The starting design was an antibody Fv, a heavy and a light variable domain, set against a DUF4406 domain-containing protein from Collinsella sp. AF31-11. All structures and binding effects described here were computed, and none was measured in a laboratory.

Target sequence: MKKAMISQPMAGKTDEEIVEDRERAVAALTAMGYEVVNTYFSDKWYSDEAMKGRGVVQVPLCYLAKSLENMSLCHAAYFVKGWEDARGCRIEHEAAEAYGLEVIHE

Starting design: VH: EVQLVESGGGLVQPGGSLRLSCAASGFTSNFISIHWVRQAPGKGLEWVAYILDKFGWIYYADSVKGRFTISADTSKNTAYLQMNSLRAEDTAVYYCARTFESKKDDGGAFAYWGQGTLVTVSS VL: DIQMTQSPSSLSASVGDRVTITCRASQSISDYLAWYQQKPGKAPKLLIYSASSLESGVPSRFSGSRSGTDFTLTISSLQPEDFATYYCQQYYDYPFVTFGQGTKVEIK

A model of the two together, with the target as the first chain:
């Protein structure tokens, strides 16, 4: 089964909107036949203790690195409306295009 | 009426532990989404931790990583902050805070705050 | 990390004065900035979100603006209830947020 990740803007969104956006993206990708790669997969390398232990200084950048690692597991990346205004989403979009993932726009 | 109420603050010795609670009421969501923000006496606001329990999202400030654990109990509509290995610099009023519930396309700021609970870490 | 540098750290003003407080982001944060008011012994209260949007119930003498990475909170005619400490906060990296160090507005 093909795998996809979700790139969603967080800034300017309430937590209600963040949940709604993610659920809508999951439903769309499931209808297209993708398995959604969940950013909640346990990964000891990105735990708070592990990041502290290896001297991570830029924590948001480290979480972006985890997101890009998850993207490497995927055939497609799904971009929620508003992604153009979010730094992390723009970087993920550039990576998806540059490395030949299927890019899906909401 | 939406409301956030902190509890569990008190006096504790360095190296000790304390658990704070943030009870949420009046919200219509079926998930818990809470930030902890603290303020040392005479100092500014410092973000501490965040949980969104529906997706298991948990994040901490560098200053508390490895010592504090945020969790939630959806059935009680309550978030918790377990504070271990407490230090004098953890002395602060601890607030819980949340973004807007119903404003579309216009969130990310903290619209709701609790009254705060004081944690004093001293010998 | 996005740092928010707030100035001045304190100011003295009289009722009726125009008060301006500034906050500078260490990088572009678009309009993802909030302003809070805090009175002694009380929780912070949201005044402005999205750089310039006034929260419900906040008097119209409060306004916010942005120029590049510089953000301004203005109180057009200071009232007795406005003596408080004011904080800016970025949420561009939400859920990671950063506050400015605060500006105390005192009665002259």
């Amino acid at each position: 089964m093909k795998k996809a990740m979700i790139s969603q803007p967080m800034a300017g969104k309430t937590d209600e909107e963040i949940v709604e956006d993610r659920e809508r993206a999951v439903a769309a990708l499931t209808a297209m036949g993708y398995e959604v790669v969940n950013t909640y997969f346990s990964d000891k390398w990105y735990s708070d203790e592990a990041m502290k232990g290896r001297g991570v200084v830029q924590v948001p950048l480290c979480y972006l690195a985890k997101s890009l690692e998850n993207m490497s597991l995927c055939h497609a990346a799904y971009f929620v409306k508003g992604w153009e205004d979010a730094r992390g989403c723009r970087i993920e979009h550039e990576a998806a295009e540059a490395y030949g993932l299927e890019v899906i726009h909401e | 009426e939406v409301q956030l109420v902190e509890s569990g603050g008190g006096l504790v010795q360095p190296g000790g532990s304390l658990r704070l609670s943030c009870a949420a009421s009046g919200f219509t969501s079926n998930f818990i989404s809470i930030h902890w923000v603290r303020q040392a006496p005479g100092k500014g606001l410092e973000w501490v931790a965040y949980i969104l329990d529906k997706f298991g999202w948990i994040y901490y400030a560098d200053s508390v990583k490895g010592r504090f654990t945020i969790s939630a109990d959806t059935s009680k509509n309550t978030a918790y902050l377990q504070m271990n290995s407490l230090r004098a610099e953890d002395t602060a009023v601890y607030y819980c805070a949340r973004t807007f519930e119903s404003k579309k396309d216009d969130g990310g700021a903290f619209a709701y705050w609790g009254q705060g609970t004081l944690v004093t870490v001293s010998s | 990390d996005i740092q928010m540098t707030q100035s001045p750290s304190s100011l003295s003003a009289s009722v009726g004065d125009r008060v301006t407080i500034t906050c500078r982001a260490s990088q572009s944060i678009s309009d993802y900035l909030a302003w809070y008011q805090q009175k002694p012994g009380k929780a912070p209260k949201l005044l402005i979100y999205s750089a310039s949007s006034l929260e419900s119930g906040v008097p119209s003498r409060f306004s916010g603006s942005r120029s590049g990475t510089d953000f301004t909170l203005t109180i057009s005619s200071l009232q007795p209830e406005d003596f408080a400490t004011y904080y800016c906060q970025q949420y561009y990296d939400y859920p990671f947020v950063t506050f400015g160090q605060g500006t105390k507005v005192e009665i002259k």

Antibody residues carry the prefix H: or L: and are numbered sequentially along each chain; residues without a prefix belong to the target.

The heavy chain sat against an acid-rich helix running from Asp15 to Glu23. H:Ser33, H:Tyr50 and L:Tyr94 hydrogen-bonded to Asp15, while H:Arg98 and H:Lys54 formed salt bridges with Glu16 and Glu23. H:Phe31 and CDR-H2 covered the helix around Ile18 and Val19, and CDR-H3 followed the preceding loop at Gly12 and Lys13. The light chain also reached Val59, Pro60, Tyr63 and Arg87.

At each step, a variant was made from the best design so far, called the reference, and compared with it.

## Step 1: H:E101Y

H:E101Y, in CDR-H3, was predicted to boost binding. The original glutamate had lain against Glu16, putting like charges together. Tyrosine kept the contact without the charge, which probably relieved repulsion. Nearby, H:Ser29 gained a hydrogen bond to Glu16, while H:Thr99 lost one to the Asp15 backbone. This variant became the reference.

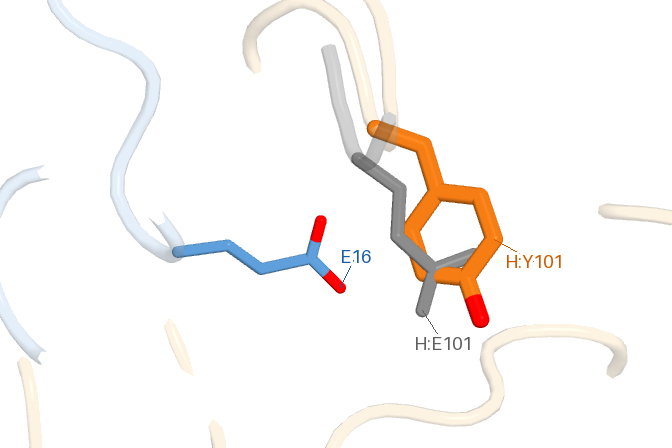
H:E101Y beside Glu16, with the old side chain in gray, the new one in orange and the target's residues in blue. Throughout, dashed lines are the polar contacts of just the one model drawn; some don't hold up in repeat predictions, and the text doesn't count them.

## Step 2: H:D105S

H:D105S was computed to leave binding essentially unchanged. The CDR-H3 aspartate had sat close to the like charge of Glu17, but it also shared a backbone hydrogen bond with that residue. Serine only grazed Gly12 and Glu17, so losing the bond may have offset any relief from repulsion. The change was not kept.

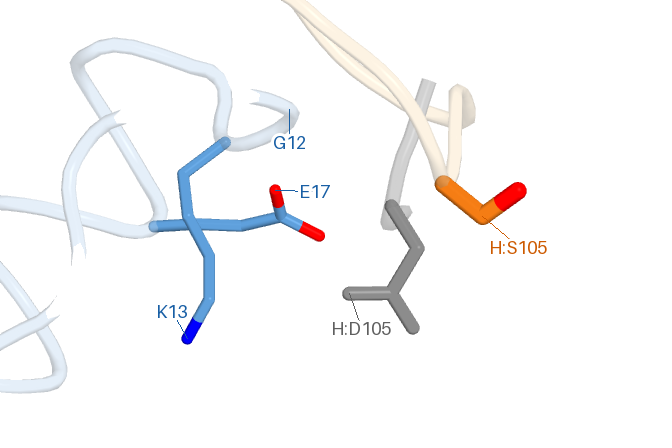
H:D105S with Gly12, Lys13 and Glu17.

## Step 3: H:S102G/L:Y92M

Together, H:S102G/L:Y92M were expected to enhance affinity. Serine had made little contact with Glu16, whereas glycine formed backbone hydrogen bonds with Thr14 and Glu16, and neighboring H:Lys103 settled against Glu17. In CDR-L3, methionine gave up the tyrosine's contact with Arg87 and hydrogen bond to Arg90. The new contacts pointed toward the glycine, although this step could not separate the two changes. Both entered the reference.

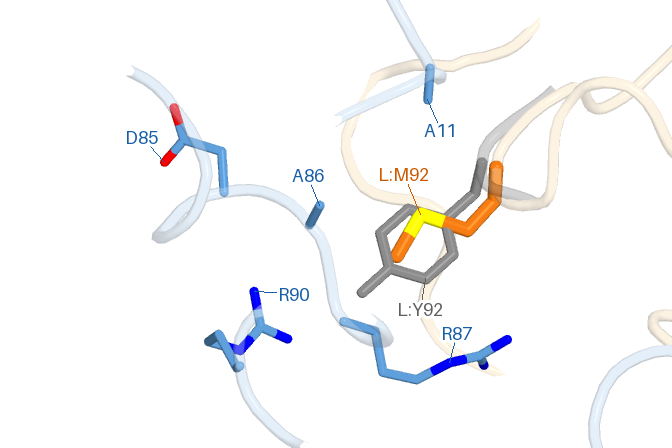
L:Y92M with Ala11, Asp85, Ala86, Arg87 and Arg90.

## Step 4: H:I58T/H:K103D

H:I58T/H:K103D was predicted to destabilize the complex severely. H:Lys103 had rested against Glu17 and formed a salt bridge with Glu20; aspartate made no lasting contact. Position 58, in CDR-H2, hardly engaged the target with either side chain. Reversing a charge beside two glutamates was the likelier cause, and the pair was discarded.

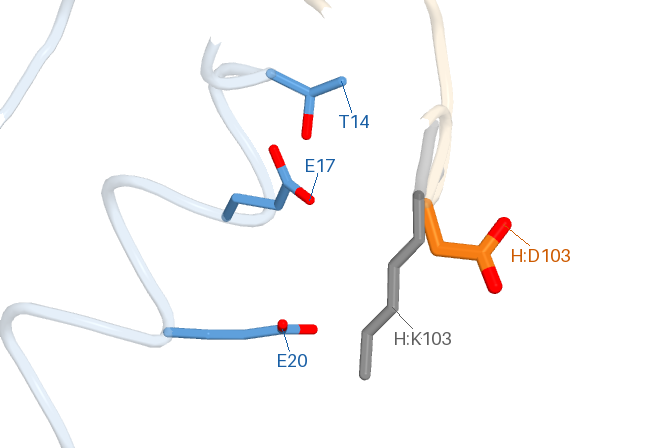
H:K103D with Thr14, Glu17 and Glu20.

## Step 5: H:G102K/L:Y94F

The combination H:G102K/L:Y94F was computed to be unfavorable. Lysine lost the glycine's backbone hydrogen bonds, and H:Lys103 let go of Glu17 and Glu20. In CDR-L3, phenylalanine still covered Met10 and Ile18 but lacked the hydroxyl that had bonded to Asp15. Either change could have been responsible, and neither was kept.

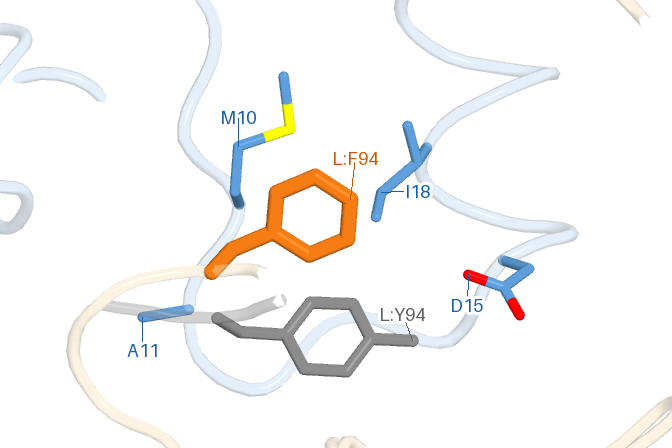
L:Y94F with Met10, Ala11, Asp15 and Ile18.

## Step 6: H:G107L/L:Y94H

Affinity was expected to be reduced by H:G107L/L:Y94H. Histidine preserved the tyrosine's contacts with Met10 and Ile18 and its hydrogen bond to Asp15. Leucine, however, lost the backbone-to-backbone bond between H:Gly107 and Gly12, and H:Gly102 lost its bond to Glu16. A bulky side chain may have distorted CDR-H3, though the histidine could also have contributed. The reference stood.

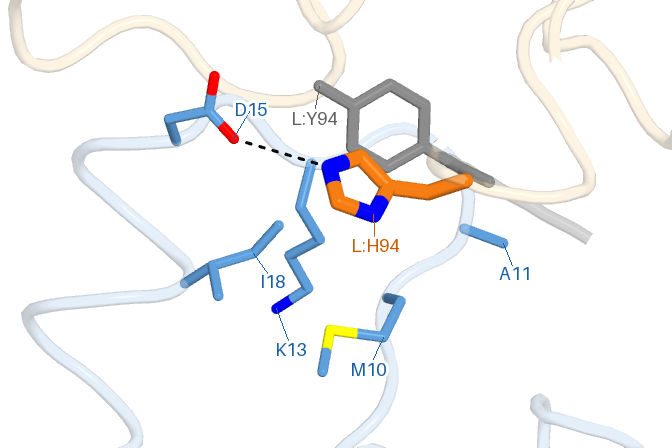
L:Y94H with Met10, Ala11, Lys13, Asp15 and Ile18.

## Step 7: H:S33K/H:Y59Q

H:S33K/H:Y59Q was predicted to diminish binding sharply, and the variant could not be placed reliably on the target. In the reference, H:Ser33 of CDR-H1 hydrogen-bonded to Asp15, and H:Tyr59 of CDR-H2 lay against Tyr63. Lysine might have been too long for the serine's place despite its complementary charge, and glutamine removed an aromatic ring. These explanations remained tentative, and both changes were dropped.

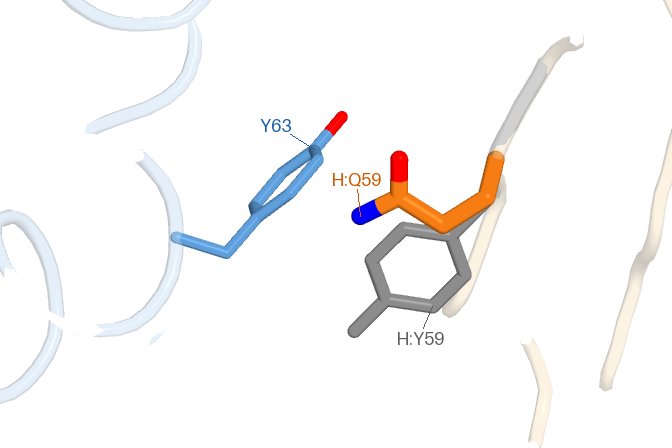
H:Y59Q near Tyr63, with the variant laid onto the earlier design's pose.

## Step 8: H:K103D

On its own, H:K103D was computed to be strongly unfavorable. The lysine's contact with Glu17 and salt bridge with Glu20 disappeared again, as did the backbone bonds from H:Gly102 to Thr14 and Glu16. This change alone was therefore enough to produce a large loss like that of step 4, plausibly because the acidic helix repelled the aspartate. Lysine stayed.

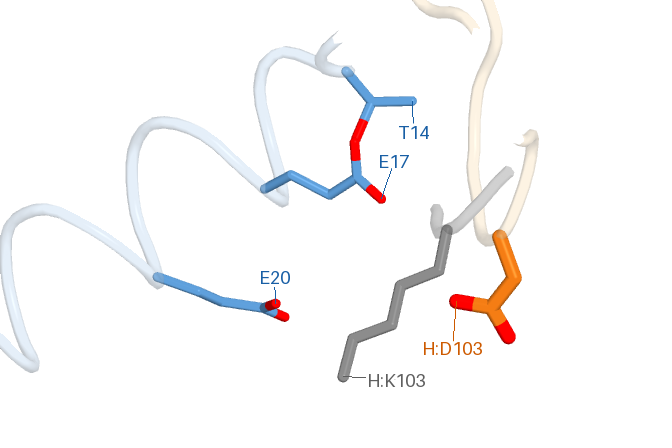
H:K103D alone, shown with Thr14, Glu17 and Glu20.

## Step 9: H:Y101T/L:Y32F

H:Y101T/L:Y32F was predicted to stabilize the complex. Threonine only brushed Thr14 and Glu16, where tyrosine had leaned on Glu16, but H:Ser29 gained close contact with Glu16 and H:Lys104 gained a backbone hydrogen bond with Glu17. In CDR-L1, phenylalanine covered Ala11 and Gly12 as tyrosine had. Neither change could be credited alone, but the result suggested that losing the negative charge had mattered more in step 1 than gaining a ring. Both changes were carried forward.

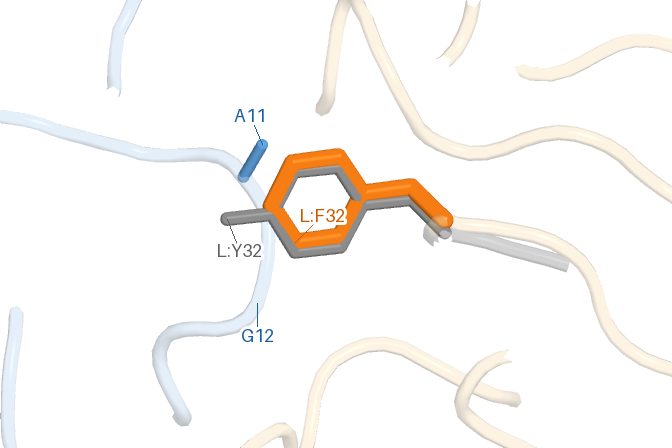
L:Y32F against Ala11 and Gly12.

## Step 10: H:I58L/H:D106Y

H:I58L/H:D106Y was expected to reduce affinity. Both positions touched the target only lightly, before and after. Elsewhere, contacts with Asp15 were gained, but H:Gly102 and H:Lys104 lost their backbone bonds with Glu16 and Glu17. An indirect shift of CDR-H3 was possible, although the contacts gave no clear cause. The pair was set aside.

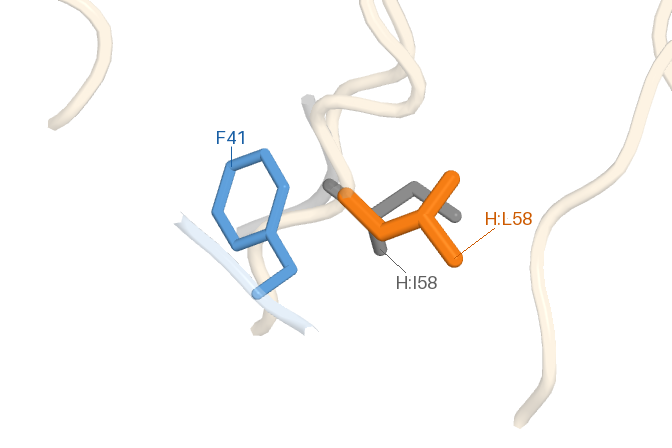
H:I58L near Phe41.

## Step 11: H:G102S

Restoring the original serine with H:G102S was predicted to diminish binding. The backbone hydrogen bonds to Thr14 and Glu16 vanished, along with the one between H:Lys104 and Glu17. This single change supported a role for glycine in the gain at step 3. Having no side chain, it probably let the loop approach the helix more closely than serine or lysine allowed. Glycine was retained.

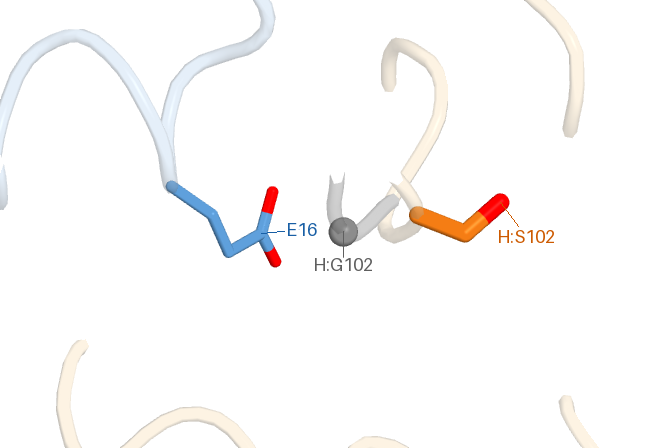
H:G102S beside Glu16.

## Step 12: H:Y50E/H:G102T

A large destabilization was predicted for H:Y50E/H:G102T, and no dependable bound arrangement emerged. H:Tyr50, in CDR-H2, had hydrogen-bonded to Asp15, so glutamate would have brought a like charge toward that residue. Threonine added a branched side chain where glycine had bonded to Thr14 and Glu16 through the backbone. Both were plausible liabilities, and neither was adopted.

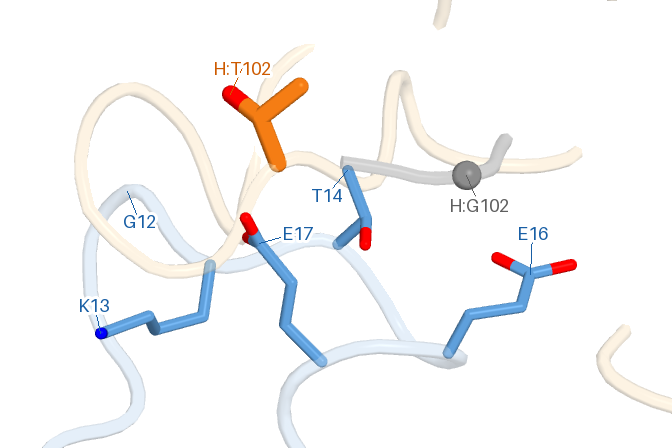
H:G102T with Gly12, Lys13, Thr14, Glu16 and Glu17, the variant laid onto the earlier design's pose.

## Step 13: H:F31L

H:F31L, in CDR-H1, was expected to make little difference to affinity. Leucine lay against Asp15, Glu16 and Val19 just as phenylalanine had, suggesting that nonpolar bulk served here without an aromatic ring. The reference kept phenylalanine.

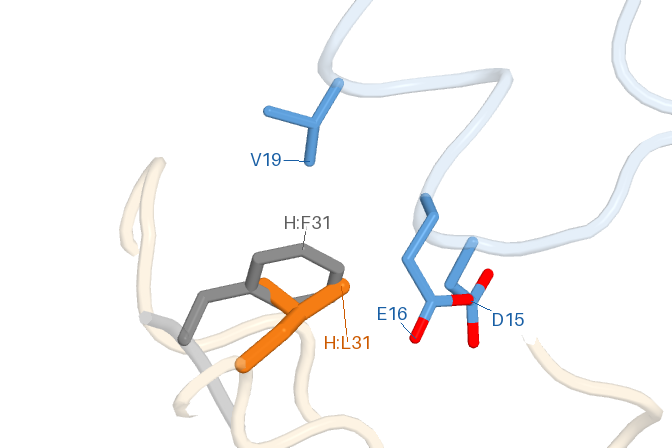
H:F31L against Asp15, Glu16 and Val19.

## Step 14: H:F31M/H:L52T

H:F31M/H:L52T was computed to be highly unfavorable, leaving the Fv's position on the target uncertain. Both original residues had covered Asp15 and Val19. Since position 31 had tolerated leucine, the smaller, more polar threonine at position 52 in CDR-H2 was the stronger suspect, but methionine was never tried alone. Both changes were rejected.

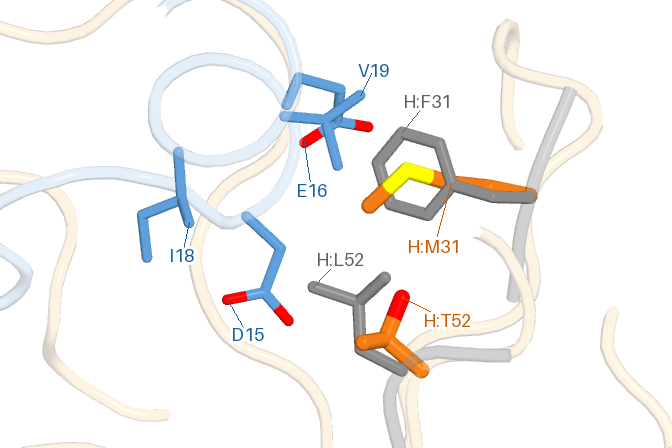
H:F31M/H:L52T with Asp15, Glu16, Ile18 and Val19.

## Step 15: H:F55L

With H:F55L, predicted binding stayed about level. Leucine maintained the CDR-H2 phenylalanine's contacts with Val19 and Arg22, so this patch also seemed to accept an aliphatic side chain. The reference was unchanged.

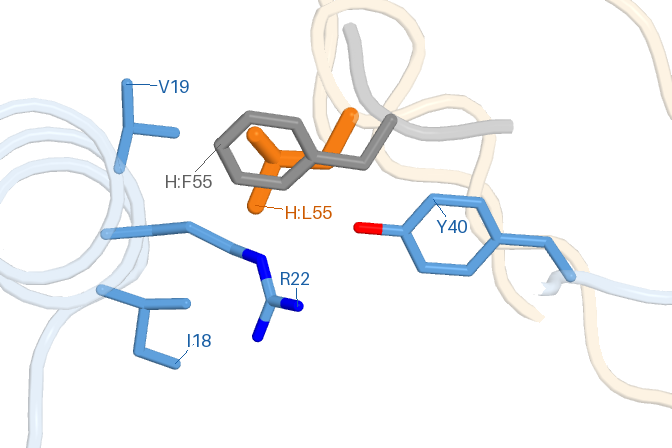
H:F55L with Ile18, Val19, Arg22 and Tyr40.

## Step 16: H:K104T

H:K104T was predicted to destabilize the complex. Threonine kept the backbone hydrogen bond with Glu17 and even added contact with Thr14, so the contacts did not explain the loss. The lysine's charge may have helped CDR-H3 at longer range near the acidic helix. The change was not kept.

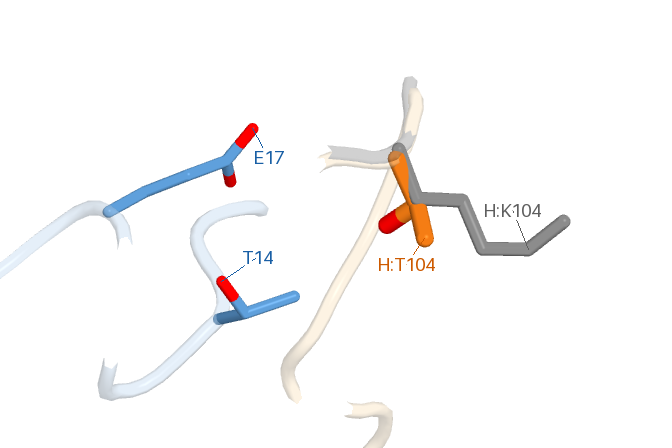
H:K104T with Thr14 and Glu17.

## Step 17: H:G102S/H:K103D

H:G102S/H:K103D was expected to reduce affinity. Serine forfeited the backbone bonds to Thr14 and Glu16, and aspartate lost the lysine's hold on Glu17 and Glu20. The decline was milder than with H:K103D alone in an earlier reference, a reminder that such effects need not add up. Neither change was carried forward.

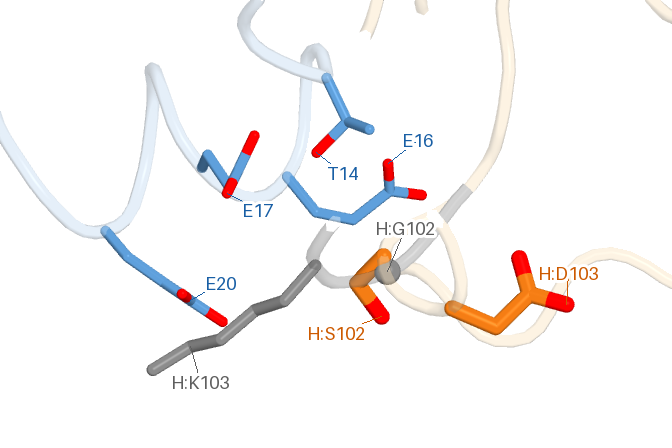
H:G102S/H:K103D with Thr14, Glu16, Glu17 and Glu20.

## The resulting design

The best design was the reference established in step 9, which differed from the start by H:E101T/H:S102G/L:Y32F/L:Y92M. It was predicted to bind far better than the starting Fv, with moderate confidence in the modelled interface.

Final design: VH: EVQLVESGGGLVQPGGSLRLSCAASGFTSNFISIHWVRQAPGKGLEWVAYILDKFGWIYYADSVKGRFTISADTSKNTAYLQMNSLRAEDTAVYYCARTFTGKKDDGGAFAYWGQGTLVTVSS VL: DIQMTQSPSSLSASVGDRVTITCRASQSISDFLAWYQQKPGKAPKLLIYSASSLESGVPSRFSGSRSGTDFTLTISSLQPEDFATYYCQQYMDYPFVTFGQGTKVEIK

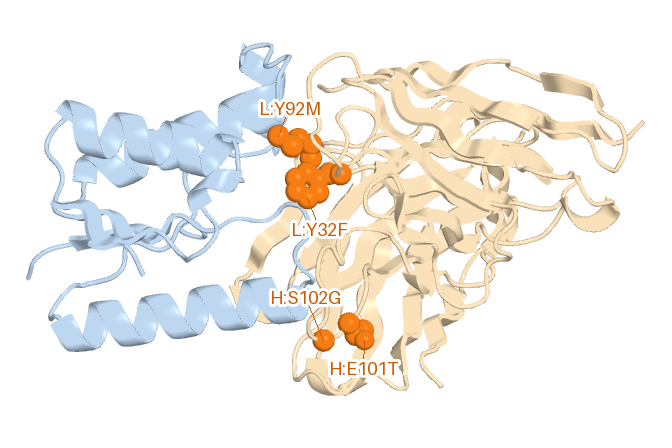
The whole final complex, with the target in pale blue, the binder in pale orange and the side chains that differ from the start as orange spheres.

## What the target wants

The predictions favored a CDR-H3 that fitted closely against the acidic helix and the loop before it. That meant an uncharged residue at H:101, glycine at H:102 for backbone bonding to Thr14 and Glu16, and lysine at H:103 and H:104, the former pairing with Glu20. H:Gly107 bonded to Gly12, though its replacement was tried only in a pair. The salt bridges from H:Arg98, H:Lys54 and L:Asp93 to Glu16, Glu23 and Arg87 persisted but were never tested.

Around Asp15, the favored designs kept hydrogen-bond donors at H:Ser33, H:Tyr50 and L:Tyr94. Around Met10, Ile18 and Val19, they kept nonpolar cover from H:31, H:Leu52, H:55 and H:Trp57, with phenylalanine and leucine serving about equally at H:31 and H:55.

The predictions argued most clearly against a negative charge at H:101 or H:103 and a side chain at H:102. Less directly, from paired changes, they argued against crowding Asp15, removing its hydrogen-bond partners or thinning the nonpolar cover over Val19.